# An antibody meets a YkgJ family protein

The surface we are looking at consists of a loop between two strands, with a helix alongside. It belongs to our target, a bacterial YkgJ family cysteine cluster protein, and the binder covering it is an antibody Fv.

The target: MIEQYDHKTLRCPRLGGEVNFKYCRFENNMLPCRWIVGCWKTYFDINTFLEEHYTKAELDRVFELPKPKIPSLVGLIEKAKKEAKKKNG

The starting design: VH: QVQLVQSGAEVKKPGSSVKVSCKASGGSFSDSAIHWVRQAPGQGLEYLGYIAPTLSYTNYNEKFKGRVTITADKSTSTAYMELSSLRSEDTAVYYCARILGLEGLYQSMYWGQGTMVTVSS VL: DVVMTQSPLSLPVTLGQPASISCRSSQSLESLGQPTYLYWFQQRPGQSPRRLIYKVSERDSGVPDRFSGSGSGTDFTLKISRVEAEDVGVYYCMQSQSSTPTFGQGTKLEIK

Modelled complex:
């Protein structure tokens, strides 16, 4: 069930406090937070959970995976640049 | 410029409630949590809780659960902290704070100026 | 709740000399595969708190490099390599590892 991990908690480094998994799976406009795998990978099999409960199109949107013509590395580099810019101001 | 501006000082009677506001400017209001901390006169800091304006998610220090309510109004970029059933030991300066930036690169924490709440008969 | 104990509680220092503040937690702040969320705050007289250090050793933006943090487990230290007049104030450690963040009782740094 999609709610099976909703009560699990961890500290969110972006918010600076404890959150539950339910927040994390809705945070991105009712889709998962783009960092959800990195945060939860040591707690349960987050990759299997995502594959079971979300479509490929939804996951591509969350993780900004490239369409066949756009490499994913470019997307990851641009995301890192955006996060660095937010930290500076 | 990132700035947090809090409402003015309050004098309250025991048993009443107080609601302190914290208006954020600079940076996206929904991108960060608003944290609340208090400091009794001559004392150290005590954590109350936070709100993430996205989904209005709250997390409270268990010591204050049932007496503290934290809310946010995204349209005015303002967070509120309400403390009910006030006692004399709730006399303190109440601060809001937010964290902006990316951990591991550059991150900063910004604080409001504080709001003195005095509870006395 | 995790109790944070600071020492010393009062720290008189000569200008230009180093200062060191200790913070001990009542339980380990280690988490498997996760950072340690140990912070240091400065509160100058009459001012709001200011975060100096997050995640044990990372400086907030704009914090001078004379401030450094270190430690692991239950034992953490804030060091000021050369104390300046503007460093007068109260310093707090805080853990945000557990569900309820808690602060140390504070260390008042004074110029003697």
């Amino acid at each position: 069930m999609i709610e099976q991990y909703d009560h699990k908690t961890l500290r969110c480094p972006r918010l600076g406090g404890e959150v539950n998994f339910k927040y994390c799976r809705f945070e991105n406009n009712m889709l998962p937070c783009r960092w959800i795998v990195g945060c939860w990978k040591t707690y349960f099999d987050i990759n299997t959970f995502l594959e079971e409960h979300y479509t490929k199109a939804e996951l591509d949107r969350v993780f900004e995976l490239p369409k066949p013509k756009i490499p994913s590395l470019v997307g990851l580099i641009e995301k890192a640049k955006k996060e660095a810019k937010k930290k500076n101001g | 410029q990132v700035q947090l501006v809090q409402s003015g000082a309050e004098v309250k009677k025991p048993g009443s409630s107080v609601k302190v506001s914290c208006k954020a400017s600079g940076g996206s209001f929904s991108d960060s949590a608003i944290h609340w901390v208090r400091q009794a006169p001559g004392q150290g800091l005590e954590y109350l809780g936070y709100i993430a304006p996205t989904l209005s998610y709250t997390n409270y220090n268990e010591k204050f659960k049932g007496r503290v309510t934290i809310t946010a109004d995204k349209s005015t970029s303002t967070a509120y902290m309400e403390l009910s059933s006030l006692r004399s030991e709730d006399t303190a300066v109440y601060y809001c704070a937010r964290i902006l930036g990316l951990e591991g690169l550059y991150q900063s924490m910004y604080w409001g100026q504080g709001t003195m709440v005095t509870v006395s008969s | 709740d995790v109790v944070m104990t600071q020492s010393p509680l009062s720290l008189p220092v000569t200008l230009g000399q180093p200062a060191s503040i200790s913070c001990r937690s009542s339980q380990s702040l280690e988490s498997l595969g996760q950072p340690t969320y140990l912070y240091w705050f400065q509160q100058r007289p009459g001012q709001s708190p200011r975060r100096l250090i997050y995640k044990v050793s990372e400086r907030d933006s704009g914090v001078p490099d004379r401030f450094s943090g270190s430690g692991s487990g239950t034992d953490f230290t804030l060091k000021i390599s050369r104390v300046e007049a503007e460093d007068v104030g109260v310093y707090y450690c805080m853990q945000s590892q557990s569900s309820t963040p808690t602060f140390g009782q504070g260390t008042k740094l004074e110029i003697k």

Every structure and binding verdict here comes from prediction, not measurement. Binder residues are marked VH or VL, and numbering runs sequentially along each chain. We compare each mutant with the parent, the best design so far, and carry forward only improvements.

## The light-chain loops and VH CDR2 and CDR3

We begin with S to G at VL position 99, where serine grazes target E18. The bottom line: predicted binding is about the same. The pose shifts, but glycine still brushes E18, so the serine side chain probably contributes little.

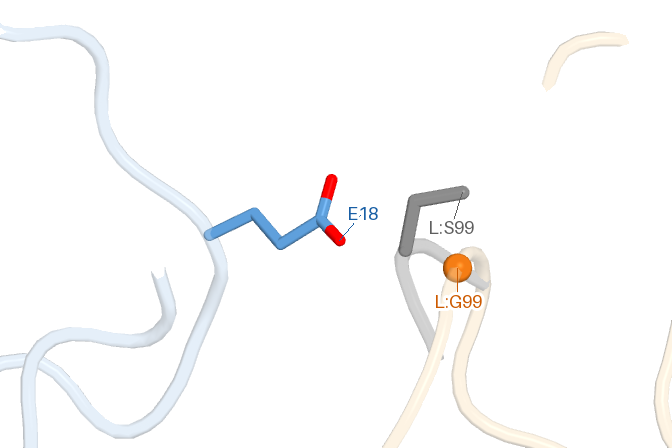
S to G at VL position 99 beside target E18, with the old residue gray, the new orange and the target blue. Each close-up shows one of several predicted models, with close polar atoms joined by dashes; some don't hold up in repeat predictions, and the text doesn't count them.

Now take T to Y at VH position 54, where threonine rests against target E27. Relative to the parent, predicted affinity falls. No reliable pose emerges, so we can only guess that a rigid ring fits poorly here.

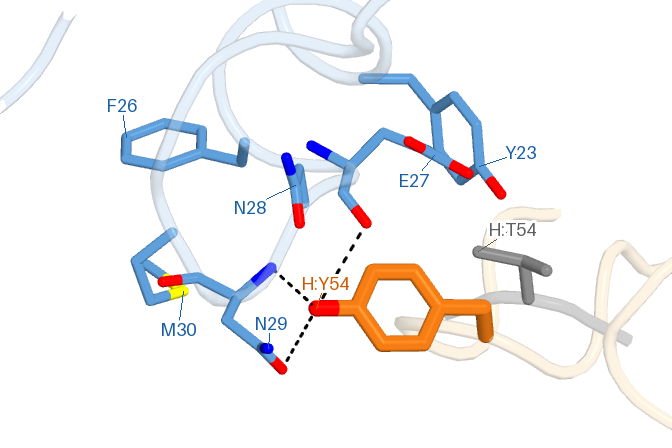
T to Y at VH position 54, with target Y23, F26 and E27.

Next comes E to R at VH position 103. Glutamate forms a salt bridge with target R11 and touches P13. Given this replacement, we expect improved binding, and the mutant becomes the parent. Arginine lies against target W35; its affinity for aromatic rings may be expected to outweigh the lost bridge.

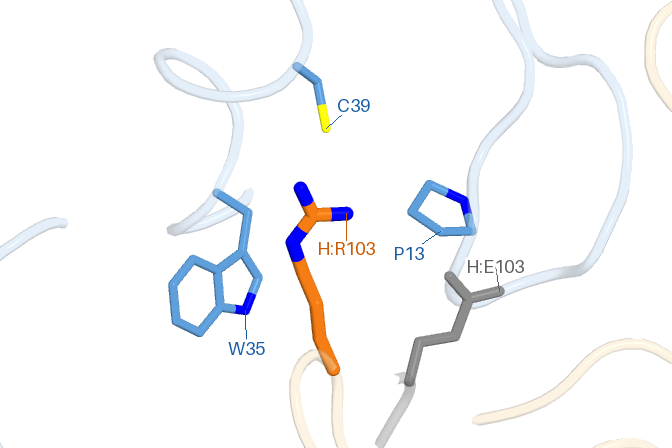
E to R at VH position 103, with target P13, W35 and C39.

Consider S to T at VL position 96, where serine hydrogen-bonds to target R11 through both backbone and side chain. The upshot is poorer predicted binding. Only the side-chain bond survives, perhaps because the added methyl disturbs a close fit.

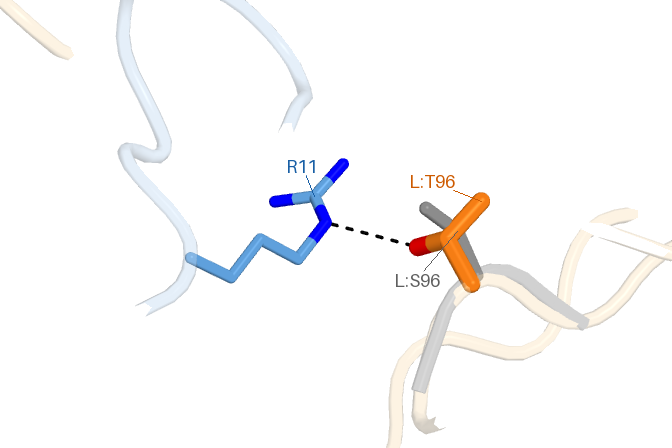
S to T at VL position 96, with target R11.

Back at VH position 103, R to D replaces the arginine lying on target W35. With the parent as baseline, computed affinity drops. Aspartate finds no lasting contact and is probably too short to reach the ring.

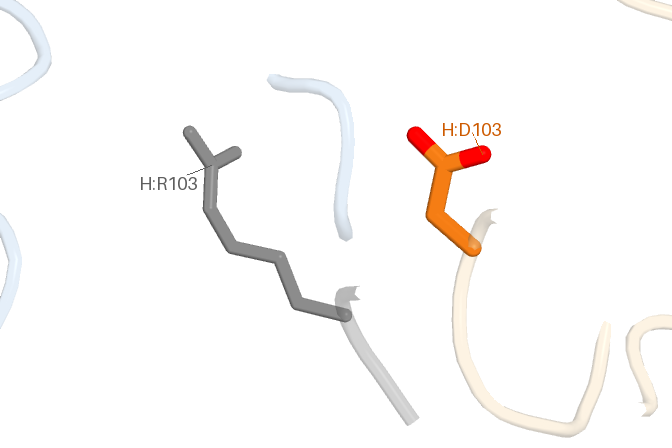
R to D at VH position 103, with no target residue near enough to draw.

What about Y to K at VH position 57? Tyrosine covers target V19, N20 and Y23 and hydrogen-bonds to the N20 backbone. Here we expect greatly diminished binding. The mutant's placement is uncertain, but a flexible lysine plausibly cannot stand in for that broad ring.

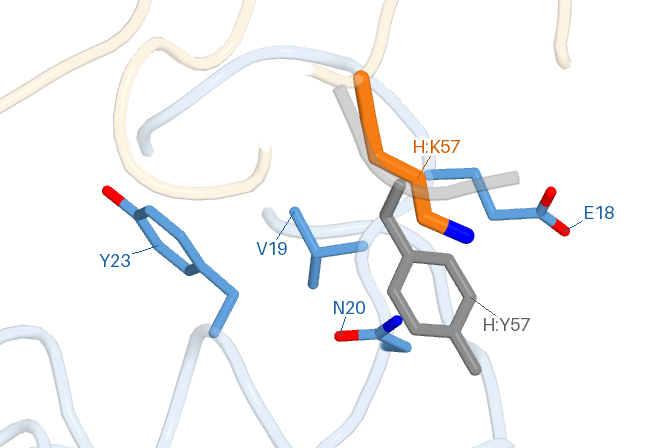
Y to K at VH position 57, with target V19, N20 and Y23.

Nearby is A to Y at VH position 52, where alanine nestles against target L15 and Y23. In short, predicted binding is far poorer. No dependable pose results, and the likely trouble is too little room for tyrosine.

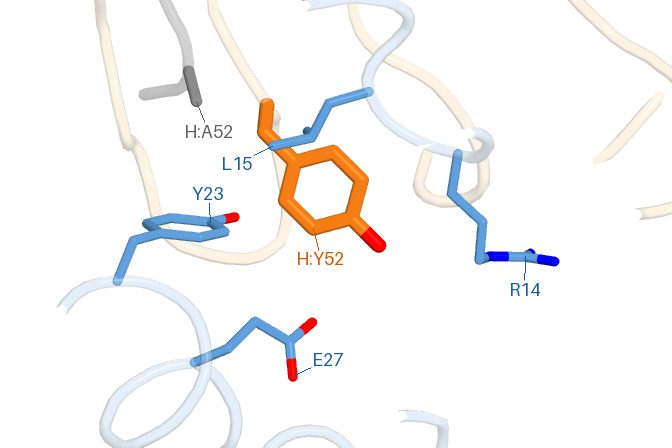
A to Y at VH position 52, with target L15 and Y23.

We return to VL position 96 for S to R, replacing the serine bonded to target R11. Against the parent, modelled affinity falls sharply. Without a trustworthy structure, we can only suspect crowding and repulsion between the arginines.

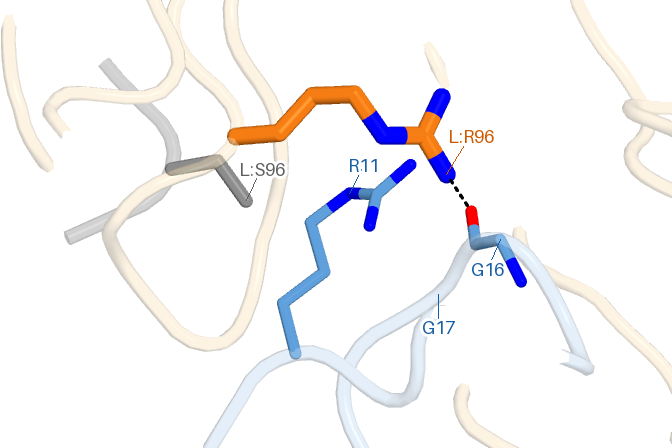
S to R at VL position 96, with target R11, G16 and G17.

## The target's helices and the neighboring loop

On to L to Y at VH position 55, where leucine leans on target Y23 and F26. We expect much weaker binding from this replacement. In a shifted pose, tyrosine contacts target F26 and M30 and hydrogen-bonds to their backbones, while VH T54 trades its contact with target E27 for a bond to Y23. The new bonds apparently cannot repay the disturbed packing.

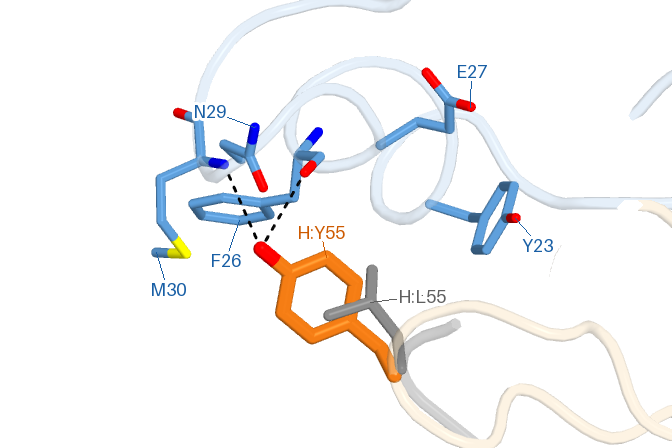
L to Y at VH position 55, with target Y23, F26 and M30.

In VL CDR1 we have Q to Y at position 34, whose glutamine only skims target R11, C39 and Y43 in the parent. The verdict is far poorer predicted binding. There is no credible pose, and those faint contacts do not explain so large a loss.

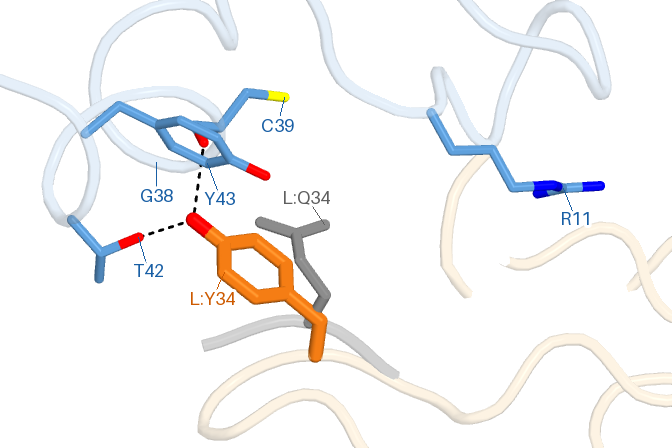
Q to Y at VL position 34, with target R11, C39 and Y43.

Across in VH CDR1, take A to W at position 33, where alanine sits against target L15. Compared with the parent, predicted affinity plunges. The geometry is unresolved, though tryptophan probably overfills a snug space.

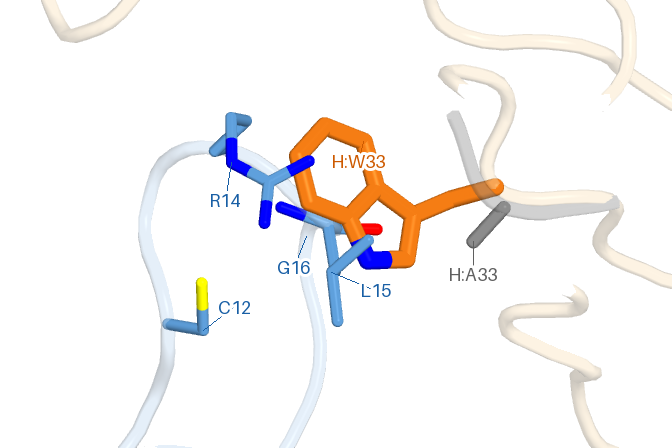
A to W at VH position 33, overlaid on the parent's pose, with target R14, L15 and G16.

Now T to K at VH position 54, where the parent's threonine touches target Y23 and E27. Given this replacement, we expect stronger binding, and it is carried forward. The pose shifts, and lysine lies along E27 and forms a salt bridge with it. That pairing seems to outweigh the nearby positive charge of target R14.

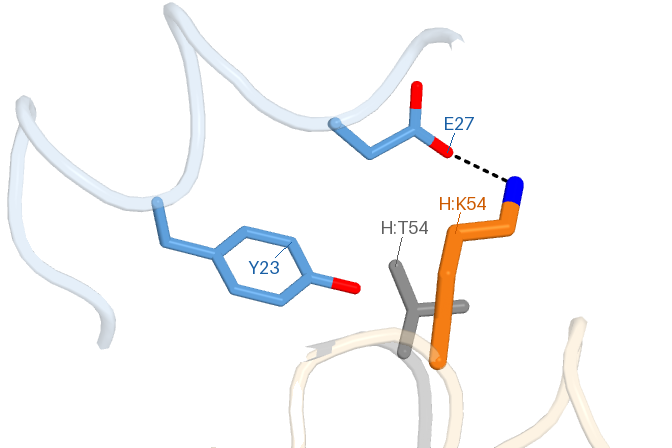
T to K at VH position 54, with target Y23 and E27.

## The target's strands and the interface rim

Next is Y to N at VL position 37, where tyrosine presses against target R11. The bottom line: predicted binding is essentially unaffected. Asparagine keeps that contact and adds a hydrogen bond, which may compensate for the missing ring.

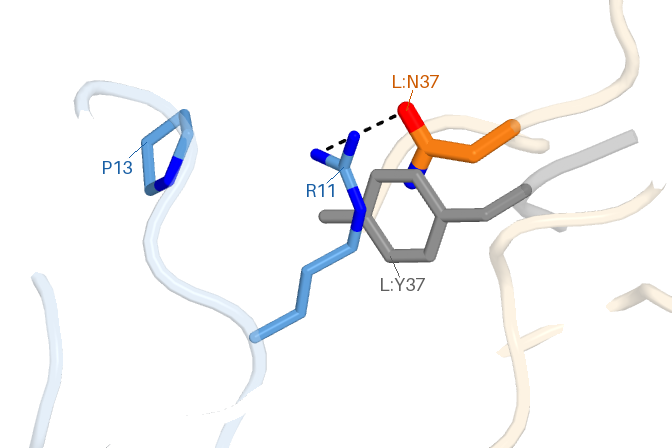
Y to N at VL position 37, with target R11 and P13.

With Y to T at VH position 106, we replace a tyrosine that has no consistent target partner. Computed affinity stays near the parent's baseline. Threonine has no partner either, suggesting that this position matters little to the interface.

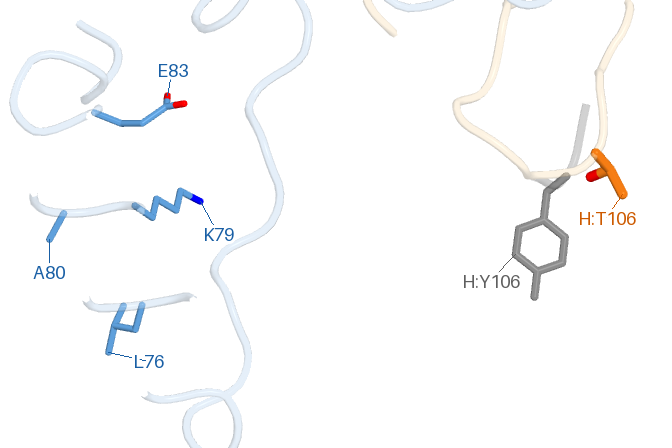
Y to T at VH position 106, with target L76, K79, A80 and E83.

Consider Y to Q at VH position 50. Tyrosine lies over target L15 and G17 and hydrogen-bonds to the E18 backbone. Here we expect severely diminished binding. Glutamine keeps the bond but loses the packing, the pose moves, and VL S96 loses its backbone bond to target R11. The ring seems to help seat both chains.

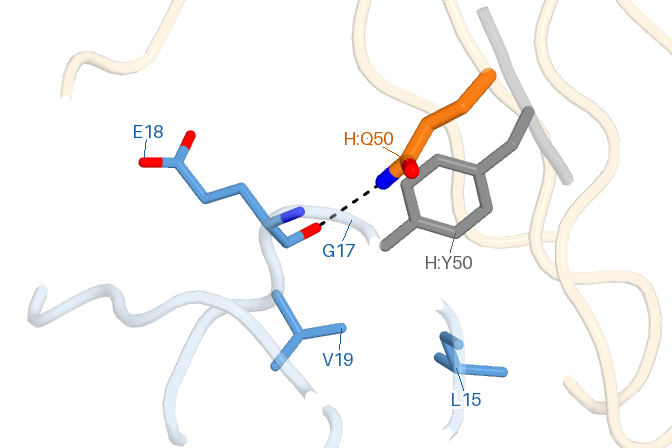
Y to Q at VH position 50, with target L15, G17 and E18.

We revisit VL position 99 with S to K, where serine still only grazes target E18. The upshot is improved predicted binding, making this mutant the parent. Lysine settles against E18, probably helped by its reach and opposite charge, although no salt bridge is seen.

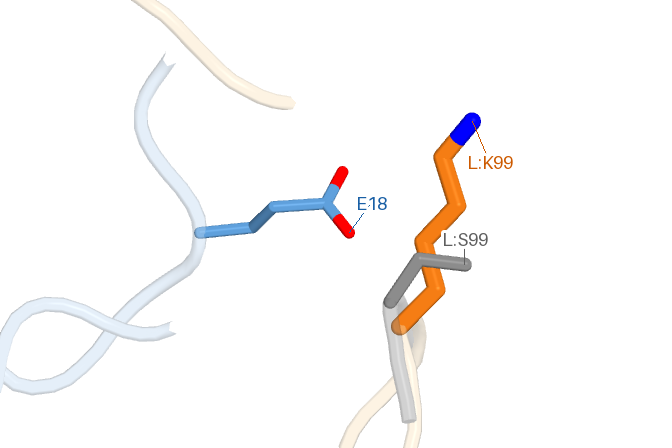
S to K at VL position 99, with target E18.

Now Q to E at VH position 107, where glutamine hydrogen-bonds to the backbone of target P13. Relative to the parent, predicted affinity hardly moves, so glutamine stays. The pose shifts and glutamate merely brushes target R11, P13 and G16. Perhaps the bond is dispensable.

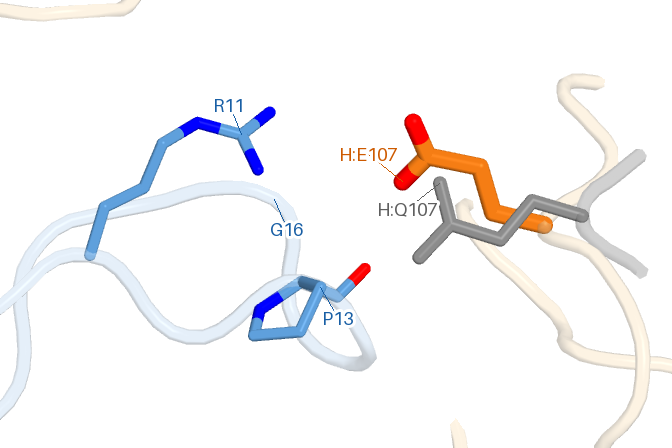
Q to E at VH position 107, with target R11, P13 and G16.

## The whole interface

The best design combines E to R at VH position 103, T to K at VH position 54 and S to K at VL position 99. Its predicted binding is far better than the starting design's, and its interface is modelled with confidence.

Its sequence: VH: QVQLVQSGAEVKKPGSSVKVSCKASGGSFSDSAIHWVRQAPGQGLEYLGYIAPKLSYTNYNEKFKGRVTITADKSTSTAYMELSSLRSEDTAVYYCARILGLRGLYQSMYWGQGTMVTVSS VL: DVVMTQSPLSLPVTLGQPASISCRSSQSLESLGQPTYLYWFQQRPGQSPRRLIYKVSERDSGVPDRFSGSGSGTDFTLKISRVEAEDVGVYYCMQSQSKTPTFGQGTKLEIK

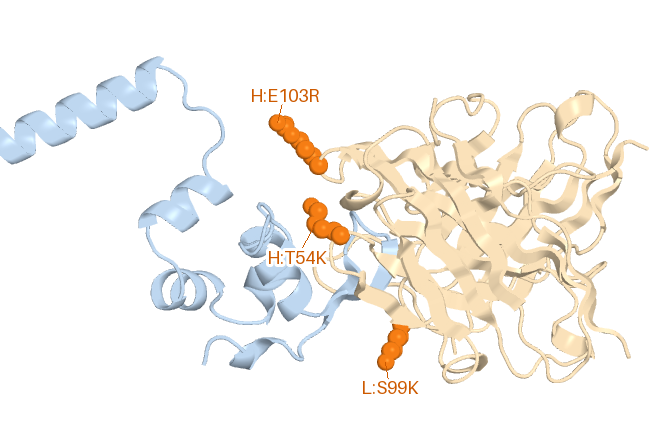
The final complex, with the target pale blue, the binder pale orange and side chains differing from the start as orange spheres.

So what does this target want? At the center, over target L15 through F26, the predictions favor tyrosines at VH 50 and 57, leucine at VH 55 and small alanines at VH 33 and 52. They also favor serine at VL 96, hydrogen-bonded to target R11.

Around that center, they favor long, positive side chains with specific partners: VH R103 on target W35, VH K54 on target E27 and VL K99 on target E18. VL 37, VH 106 and VH 107 each tolerate the one replacement tried.

They argue against putting bulky rings at VH 33, 52, 54 or 55 or at VL 34, enlarging VL 96, placing aspartate at VH 103, or trading the central tyrosines for flexible polar side chains.